Biochemist: This site on a CdiI immunity protein domain-containing protein from Agrobacterium mixes greasy helices with loops bearing acidic side chains and exposed backbone. How can a nanobody cover the grease without stranding polar groups?

The target is: MSNTTIIERIKTTWYDFSVGELALTAFIDNYHRDVDAPEGLPYPLIVEAREIAHELQALVWAIKEDCVVDTLPAFRSLTAWIAKVQALRN

The starting nanobody is: QVQLQESGGGLVQAGGSLRVSCAASGRTSSLLVMAWFRQAPGKEREFLAAMNVLGVTRYGDSVRGRFTISRDYAKNSVDLQLDGLRPEDTAVYYCAAGLDNYRPWLEERYDYWGQGTQVTVSS

Folding the sequences together gives this model.
């Protein structure tokens, strides 16, 4: 799977979640798979993506447990990460 | 643990405008989407508009171009501007809020509902 194909899939699934066509948990599962895929991303970006994915899963769990959470910091981290990997393609 | 309160309903002449507001209180930071629905007597509840935590909006086909959903940060509310009103827009307008942003046009996806506000459009 090329780096270009993985990046486009992450962007597409993030868009689908953003417009309500994909559940948050499905996005997280796809994100985990894509950032663990072989080659094409520098290791520090892979580590960052795994940390973001763990944070997102913790938010889903906290919401289900009726905990007070703020989802925006994790979503902002993900948007910034997408911008970093997009910049590598250029 | 989230309470929704609608306001701004009333009687208006055909062609007129009205703004309905939905104030959310309680544990609101976990909400991913807020939406407006309406129900006329003898009809099924109809999706009108939704706005999610990212600011993305969705509109029902019957109201596209006439209704506008927005957030009023000063009032901590999600509002629906109703323009070009017609007698067939007469209904109870309901606010809803959800813990997931999946298929926000489906009423079964919403966890919290307001009591509704009546909008009546006279000919």
């Amino acid at each position: 799977m090329s780096n270009t194909t993985i990046i486009e899939r992450i962007k597409t699934t993030w868009y689908d979640f953003s417009v309500g066509e994909l559940a948050l948990t499905a996005f997280i599962d796809n994100y985990h798979r894509d950032v663990d895929a072989p080659e094409g991303l520098p290791y520090p970006l892979i580590v960052e993506a795994r940390e973001i994915a763990h944070e997102l899963q913790a938010l889903v769990w906290a919401i289900k447990e009726d905990c007070v959470v703020d989802t925006l910091p994790a979503f902002r981290s993900l948007t910034a990460w997408i911008a970093k990997v997009q910049a590598l393609r250029n | 643990q989230v309470q929704l309160q609608e306001s701004g309903g009333g009687l208006v002449q055909a062609g007129g405008s009205l703004r309905v507001s939905c104030a959310a209180s309680g544990r609101t930071s976990s909400l991913l989407v807020m939406a407006w629905f309406r129900q006329a007597p003898g009809k099924e509840r109809e999706f009108l508009a939704a706005m999610n935590v990212l600011g993305v909006t969705r509109y029902g086909d019957s109201v596209r171009g006439r209704f506008t959903i927005s957030r009023d940060y000063a009032k901590n509310s999600v509002d629906l501007q109703l323009d070009g009103l017609r007698p067939e827009d007469t209904a109870v307008y309901y606010c809803a809020a959800g813990l997931d942003n999946y298929r926000p046009w489906l009423e079964e996806r919403y966890d919290y509902w307001g009591q509704g506000t009546q909008v009546t459009v006279s000919s």

Structural biologist: We can only discuss predictions, since structures and outcomes alike are computed, with no measured affinities behind them. Numbering is sequential along each chain, without antibody conventions.

Biochemist: Take R to K at position 58, in CDR2. The arginine forms a salt bridge with target E21 and hydrogen-bonds to the V19 backbone.

Structural biologist: That is predicted to be neutral, so the start remains the working design. Lysine simply rests against V19, suggesting those polar bonds are dispensable.

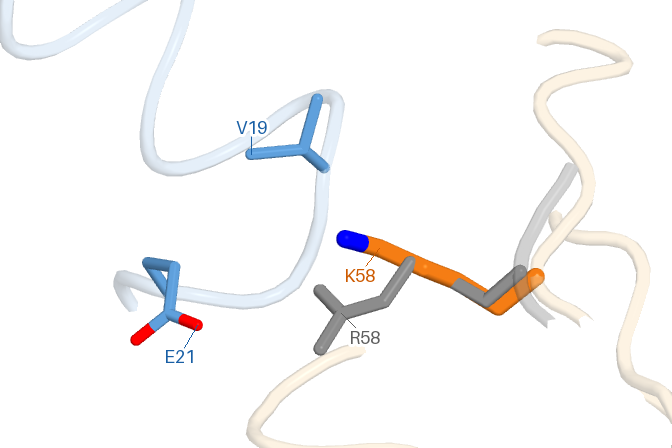
R to K at position 58 beside target V19 and E21, with the old side chain gray, the new orange and the target blue. In every panel, a dashed line is a polar contact in that particular model; a bond that most other predictions lack is treated as absent in the text.

Biochemist: And N to L at position 101, in CDR3, where asparagine bonds to the backbone of target F17?

Structural biologist: Also neutral in the prediction, and not kept. Leucine leans on F17, perhaps compensating for the hydrogen bond with hydrophobic contact.

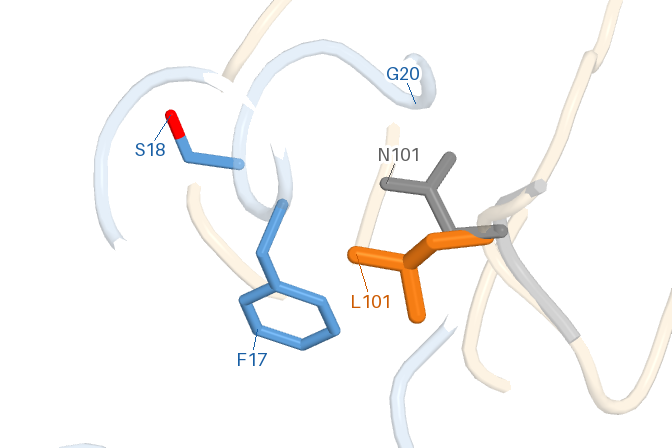
N to L at position 101, with target F17, S18 and G20.

Biochemist: In CDR1, serine hydrogen-bonds to the backbone of target V69. What about S to G at position 29?

Structural biologist: The mutation is predicted to be beneficial and enters the working design. Glycine's backbone bonds to target T71, possibly because losing the side chain allows a closer approach.

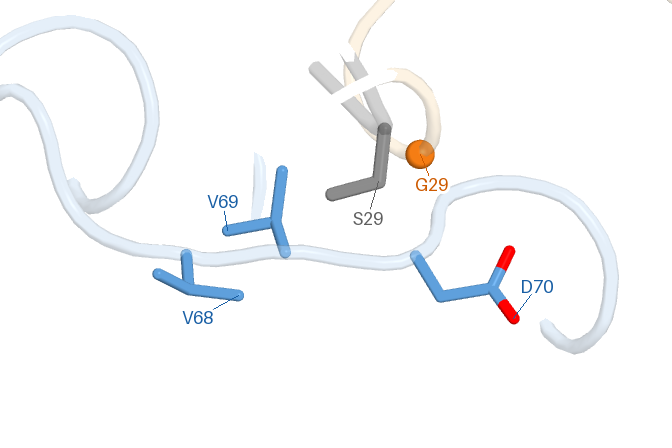
S to G at position 29, with target V68, V69 and D70.

Biochemist: What does Y to N at position 102 do? This CDR3 ring lies across target E21, L22 and A23.

Structural biologist: It is predicted to be deleterious. Asparagine reaches only A23, and binder V56 loses target V19. The broad ring probably covers this loop better.

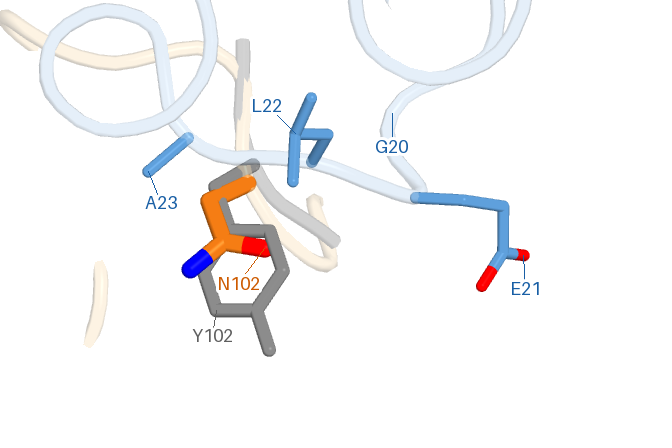
Y to N at position 102, with target E21, L22 and A23.

Biochemist: Consider R to H at position 27 with D to E at position 100. Arginine touches target D66 and V68, bonding to the D66 backbone; aspartate bonds to the target's L24 backbone.

Structural biologist: Together they are predicted to be beneficial, and both are carried forward. Histidine retains arginine's contacts and adds a hydrogen bond to the D66 side chain, while binder Q1 gains a backbone bond to D66. E100 finds no lasting partner, but this design cannot separate their contributions.

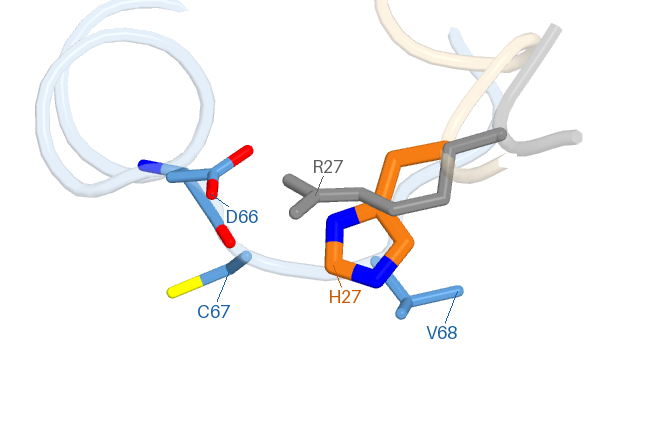
R to H at position 27, with target D66, C67 and V68.

Biochemist: How about L to W at position 32, where the CDR1 leucine meets target T71 and F75?

Structural biologist: A strongly deleterious result is predicted. Tryptophan additionally reaches target F17, but binder Q1 and H27 lose their hydrogen bonds to D66. Its bulk may displace CDR1.

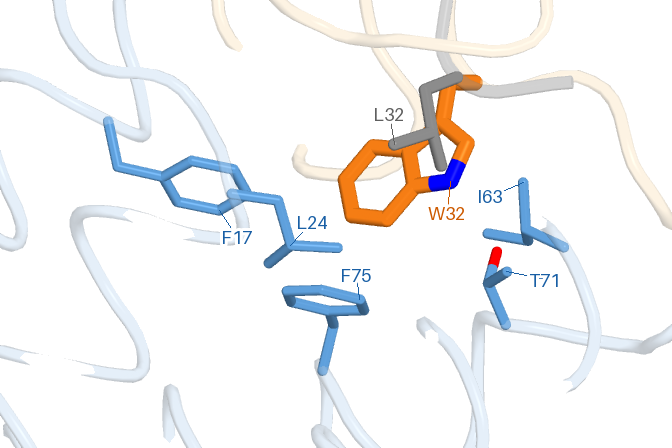
L to W at position 32, with target F17, T71 and F75.

Biochemist: And L to G at position 99, whose CDR3 leucine sits against target I63?

Structural biologist: That is predicted to be deleterious. Glycine hardly reaches I63, and binder H27 loses its bond to the D66 side chain. Lost hydrophobic cover or a looser loop could explain it.

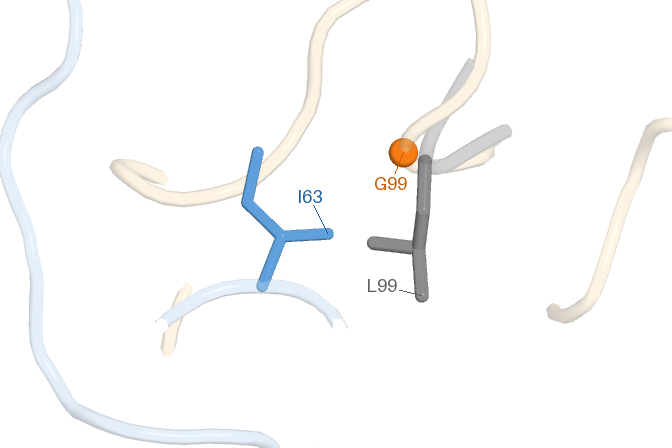
L to G at position 99, with target I63.

Biochemist: Suppose we take N to T at position 101. Asparagine here both touches target F17 and bonds to its backbone.

Structural biologist: The predicted effect is deleterious. Threonine keeps the touch without the bond, and binder Q1 and H27 lose their bonds to D66. Since leucine is tolerated in an earlier background, branching near the backbone may be the trouble.

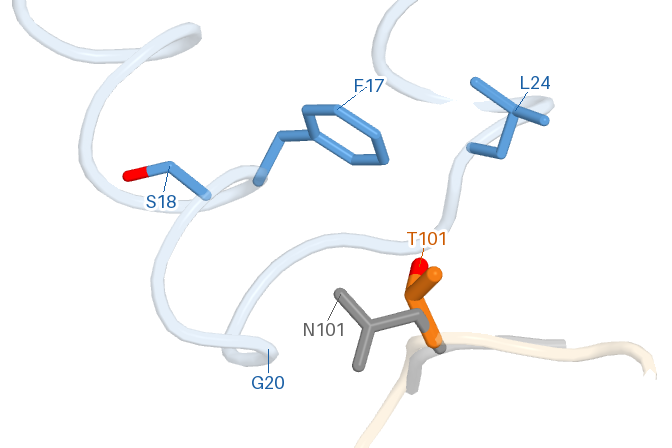
N to T at position 101, with target F17, S18, G20 and L24.

Biochemist: What of G to Y at position 29 with L to Y at position 32? Glycine only skims target V69, D70 and T71; leucine contacts T71 and F75.

Structural biologist: The pair is predicted to be deleterious. Y29 has no stable contact, Y32 merely grazes target V68, and binder Q1 and H27 lose their D66 bonds. Binder D111 also approaches D66, like charge against like. Either ring could be responsible.

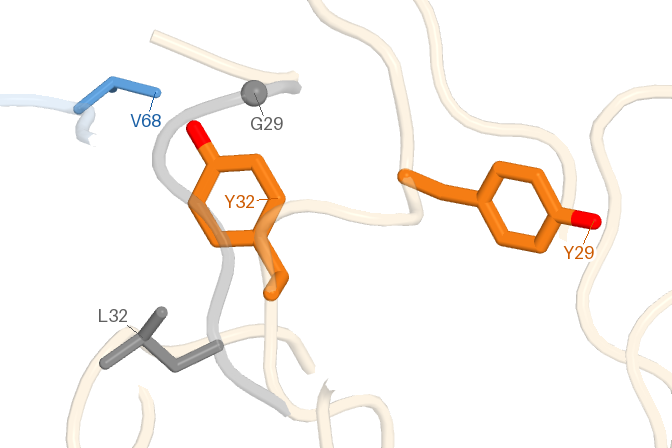
G to Y at position 29 and L to Y at position 32 near target V68, with the old binder laid onto the new pose.

Biochemist: Serine in CDR1 touches target I63. How does S to R at position 30 fare?

Structural biologist: It is predicted to be beneficial, and joins the working design. Arginine lies along I63 and D66, hydrogen-bonds to the I63 backbone and forms a salt bridge with D66. Its long stem and positive tip seem to suit a greasy residue beside an acid, although binder L32 leaves T71.

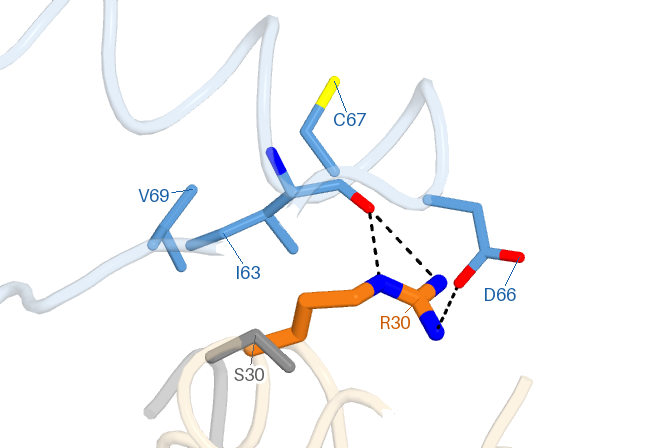
S to R at position 30, with target I63, D66, C67 and V69.

Biochemist: And N to D at position 52, where the CDR2 amide bonds to the backbone of target S18?

Structural biologist: The prediction is deleterious. Aspartate scarcely meets S18, probably because it cannot donate a hydrogen bond to a backbone carbonyl.

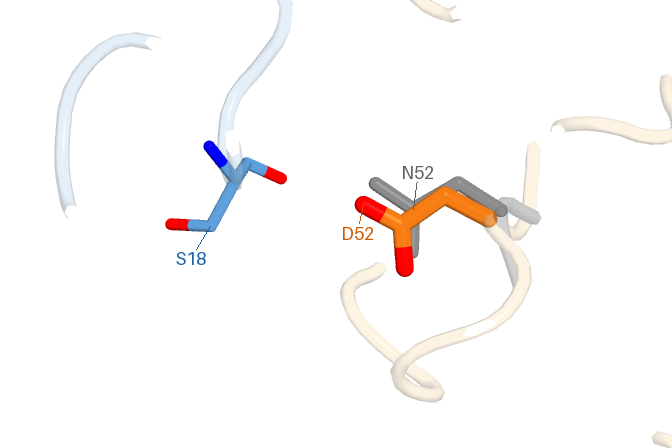
N to D at position 52, with target S18.

Biochemist: What about L to I at position 99, against target I63?

Structural biologist: This is predicted to be neutral, so leucine stays. Isoleucine preserves the contact, suggesting that hydrophobic bulk matters more than exact shape.

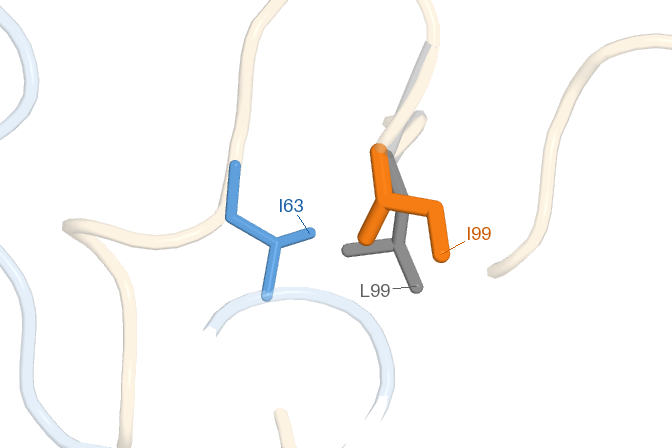
L to I at position 99, with target I63.

Biochemist: Take N to D at position 101, replacing the amide bonded to target F17.

Structural biologist: That mutation is predicted to be severely deleterious. The pose shifts, D101 instead bonds backbone to backbone with target L24, and binder Q1 and H27 lose bonds to D66. A negative charge is probably unwelcome beside F17, where neutral leucine is accepted.

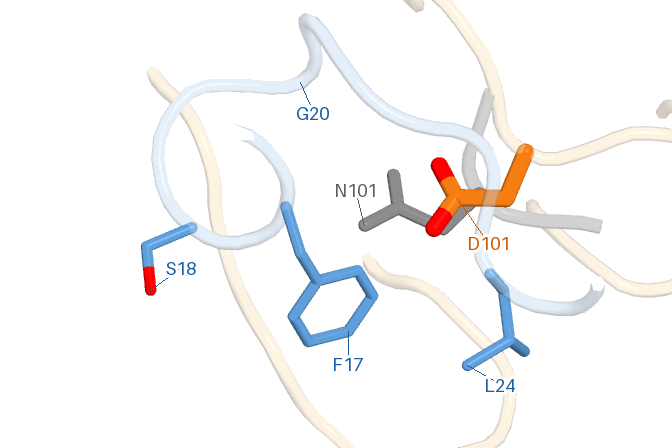
N to D at position 101, with target F17, S18, G20 and L24.

Biochemist: And E to D at position 100, where glutamate has no consistent partner?

Structural biologist: The reversion is predicted to be neutral, and glutamate stays. Aspartate touches target A23 without evident benefit, suggesting that H27 accounts for the earlier paired gain.

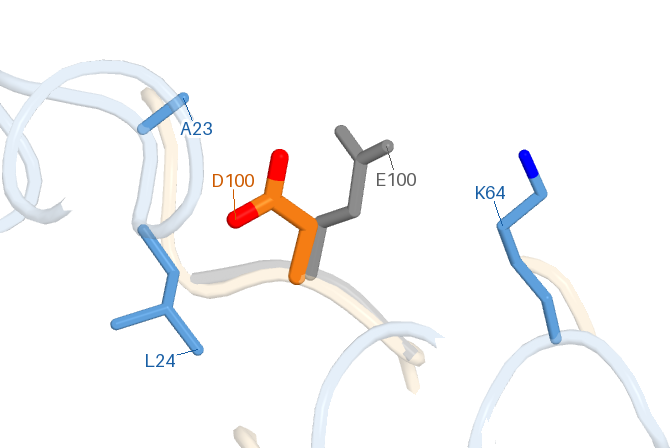
E to D at position 100, with target A23, L24 and K64.

Biochemist: What happens with R to D at position 30, given arginine's contacts with target I63 and D66?

Structural biologist: It is predicted to be highly deleterious. Aspartate makes only a backbone bond with target V69, and binder H27 loses D66 too. Repulsion between the acids is a likely cause.

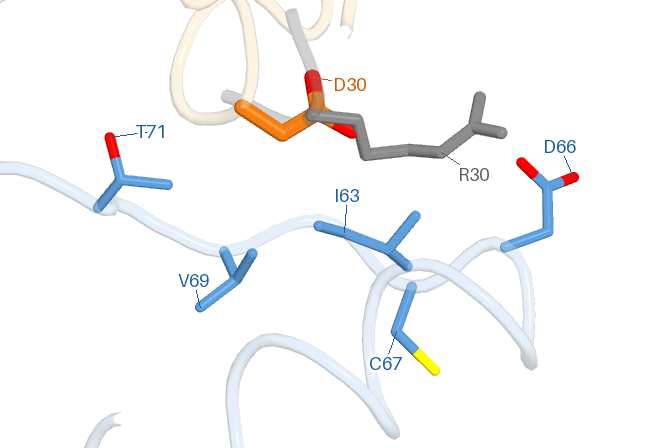
R to D at position 30, with target I63, D66 and V69.

Biochemist: Histidine bonds to target D66 and touches V68. How about H to Y at position 27?

Structural biologist: Strongly deleterious, by prediction. Tyrosine retains only V68, and binder Q1 loses its D66 bond. The larger ring apparently cannot place a donor where histidine or flexible arginine can.

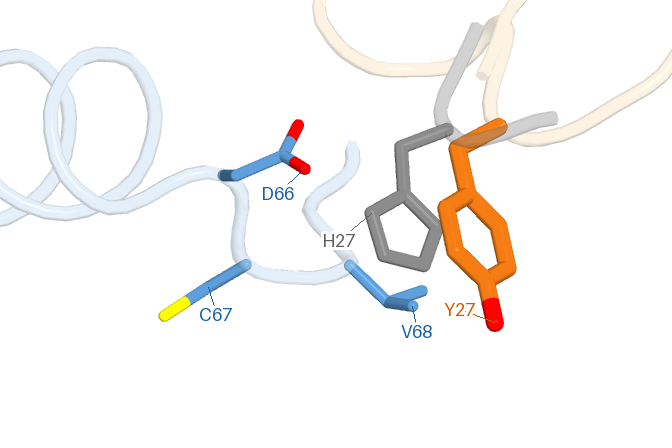
H to Y at position 27, with target D66, C67 and V68.

Biochemist: And L to Y at position 32 alone? Leucine now rests against target I63.

Structural biologist: A large deleterious effect is predicted. Tyrosine meets target T71 instead, and binder Q1 and H27 lose their D66 bonds, as with tryptophan. Again, a ring seems to unseat CDR1.

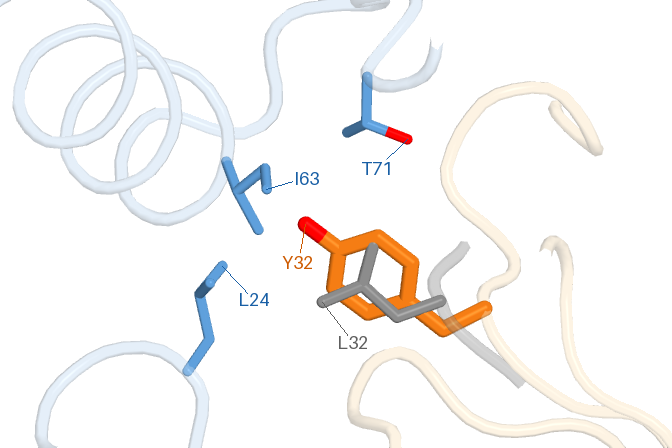
L to Y at position 32, with target L24, I63 and T71.

Biochemist: Consider L to F at position 32 with L to P at position 99. Both leucines contact target I63.

Structural biologist: These are predicted to be very deleterious together. Phenylalanine reaches target F17 and F75, proline keeps I63, and binder Q1 and H27 lose their D66 bonds. That resembles the other aromatics at 32, but proline may share the blame.

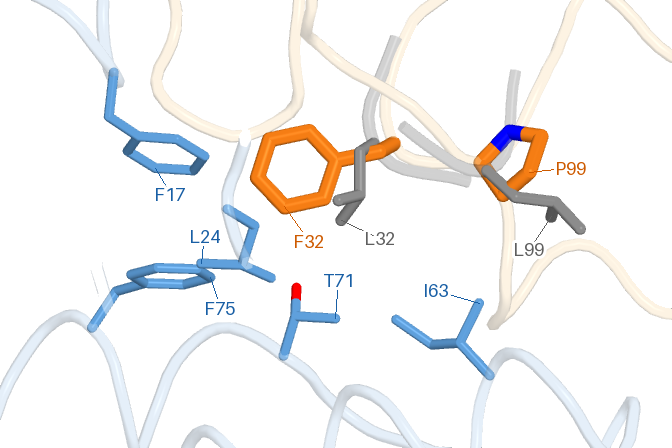
L to F at position 32 and L to P at position 99, with target F17, I63 and F75.

Biochemist: What about G to M at position 29, where glycine just brushes target V69 and T71?

Structural biologist: It is predicted to be strongly deleterious. Methionine touches target D70, and binder L32 regains T71. These contacts do not explain the drop; the loop may need glycine's smallness or flexibility.

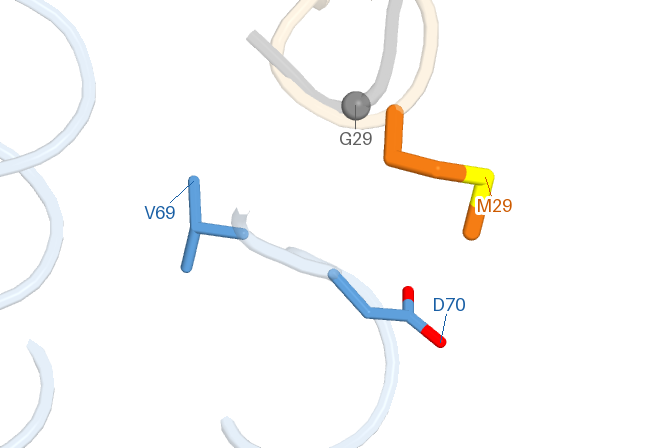
G to M at position 29, with target V69 and D70.

Biochemist: Which design comes out best overall?

Structural biologist: The working design carrying H27, G29, R30 and E100. It is predicted to be far better than the start, with a confidently modelled interface.

Its sequence is: QVQLQESGGGLVQAGGSLRVSCAASGHTGRLLVMAWFRQAPGKEREFLAAMNVLGVTRYGDSVRGRFTISRDYAKNSVDLQLDGLRPEDTAVYYCAAGLENYRPWLEERYDYWGQGTQVTVSS

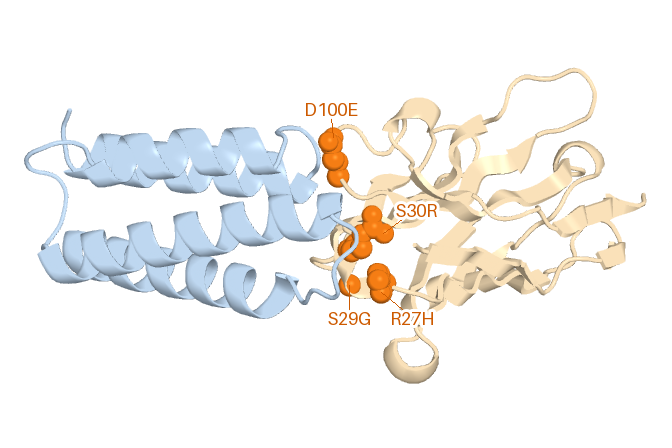
The final complex, with the target pale blue, the binder pale orange and side chains differing from the start as orange spheres.

Biochemist: So what does this target want from a binder?

Structural biologist: The predictions favor hydrogen-bond donors and positive charge around target D66, supplied by binder H27 and R30 with help from Q1. They favor glycine at binder position 29, leucine at 32 and leucine or isoleucine at 99 beside target I63.

Across the site, they favor a donor at binder position 52 for target S18, asparagine or leucine at 101 for F17, and tyrosine at 102 over E21 to A23. Binder V53 and L54 cover the hydrophobic patch around target F75, though neither is varied. Binder position 58 tolerates either arginine or lysine, and 100 either acid.

They disfavor aspartate at binder positions 30, 52 and 101, threonine at 101, tyrosine at 27, bulk at 29, aromatics at 32, and shrinking 99 or 102. Extra hydrophobic contact is a poor trade in these models when it costs the bonds to target D66.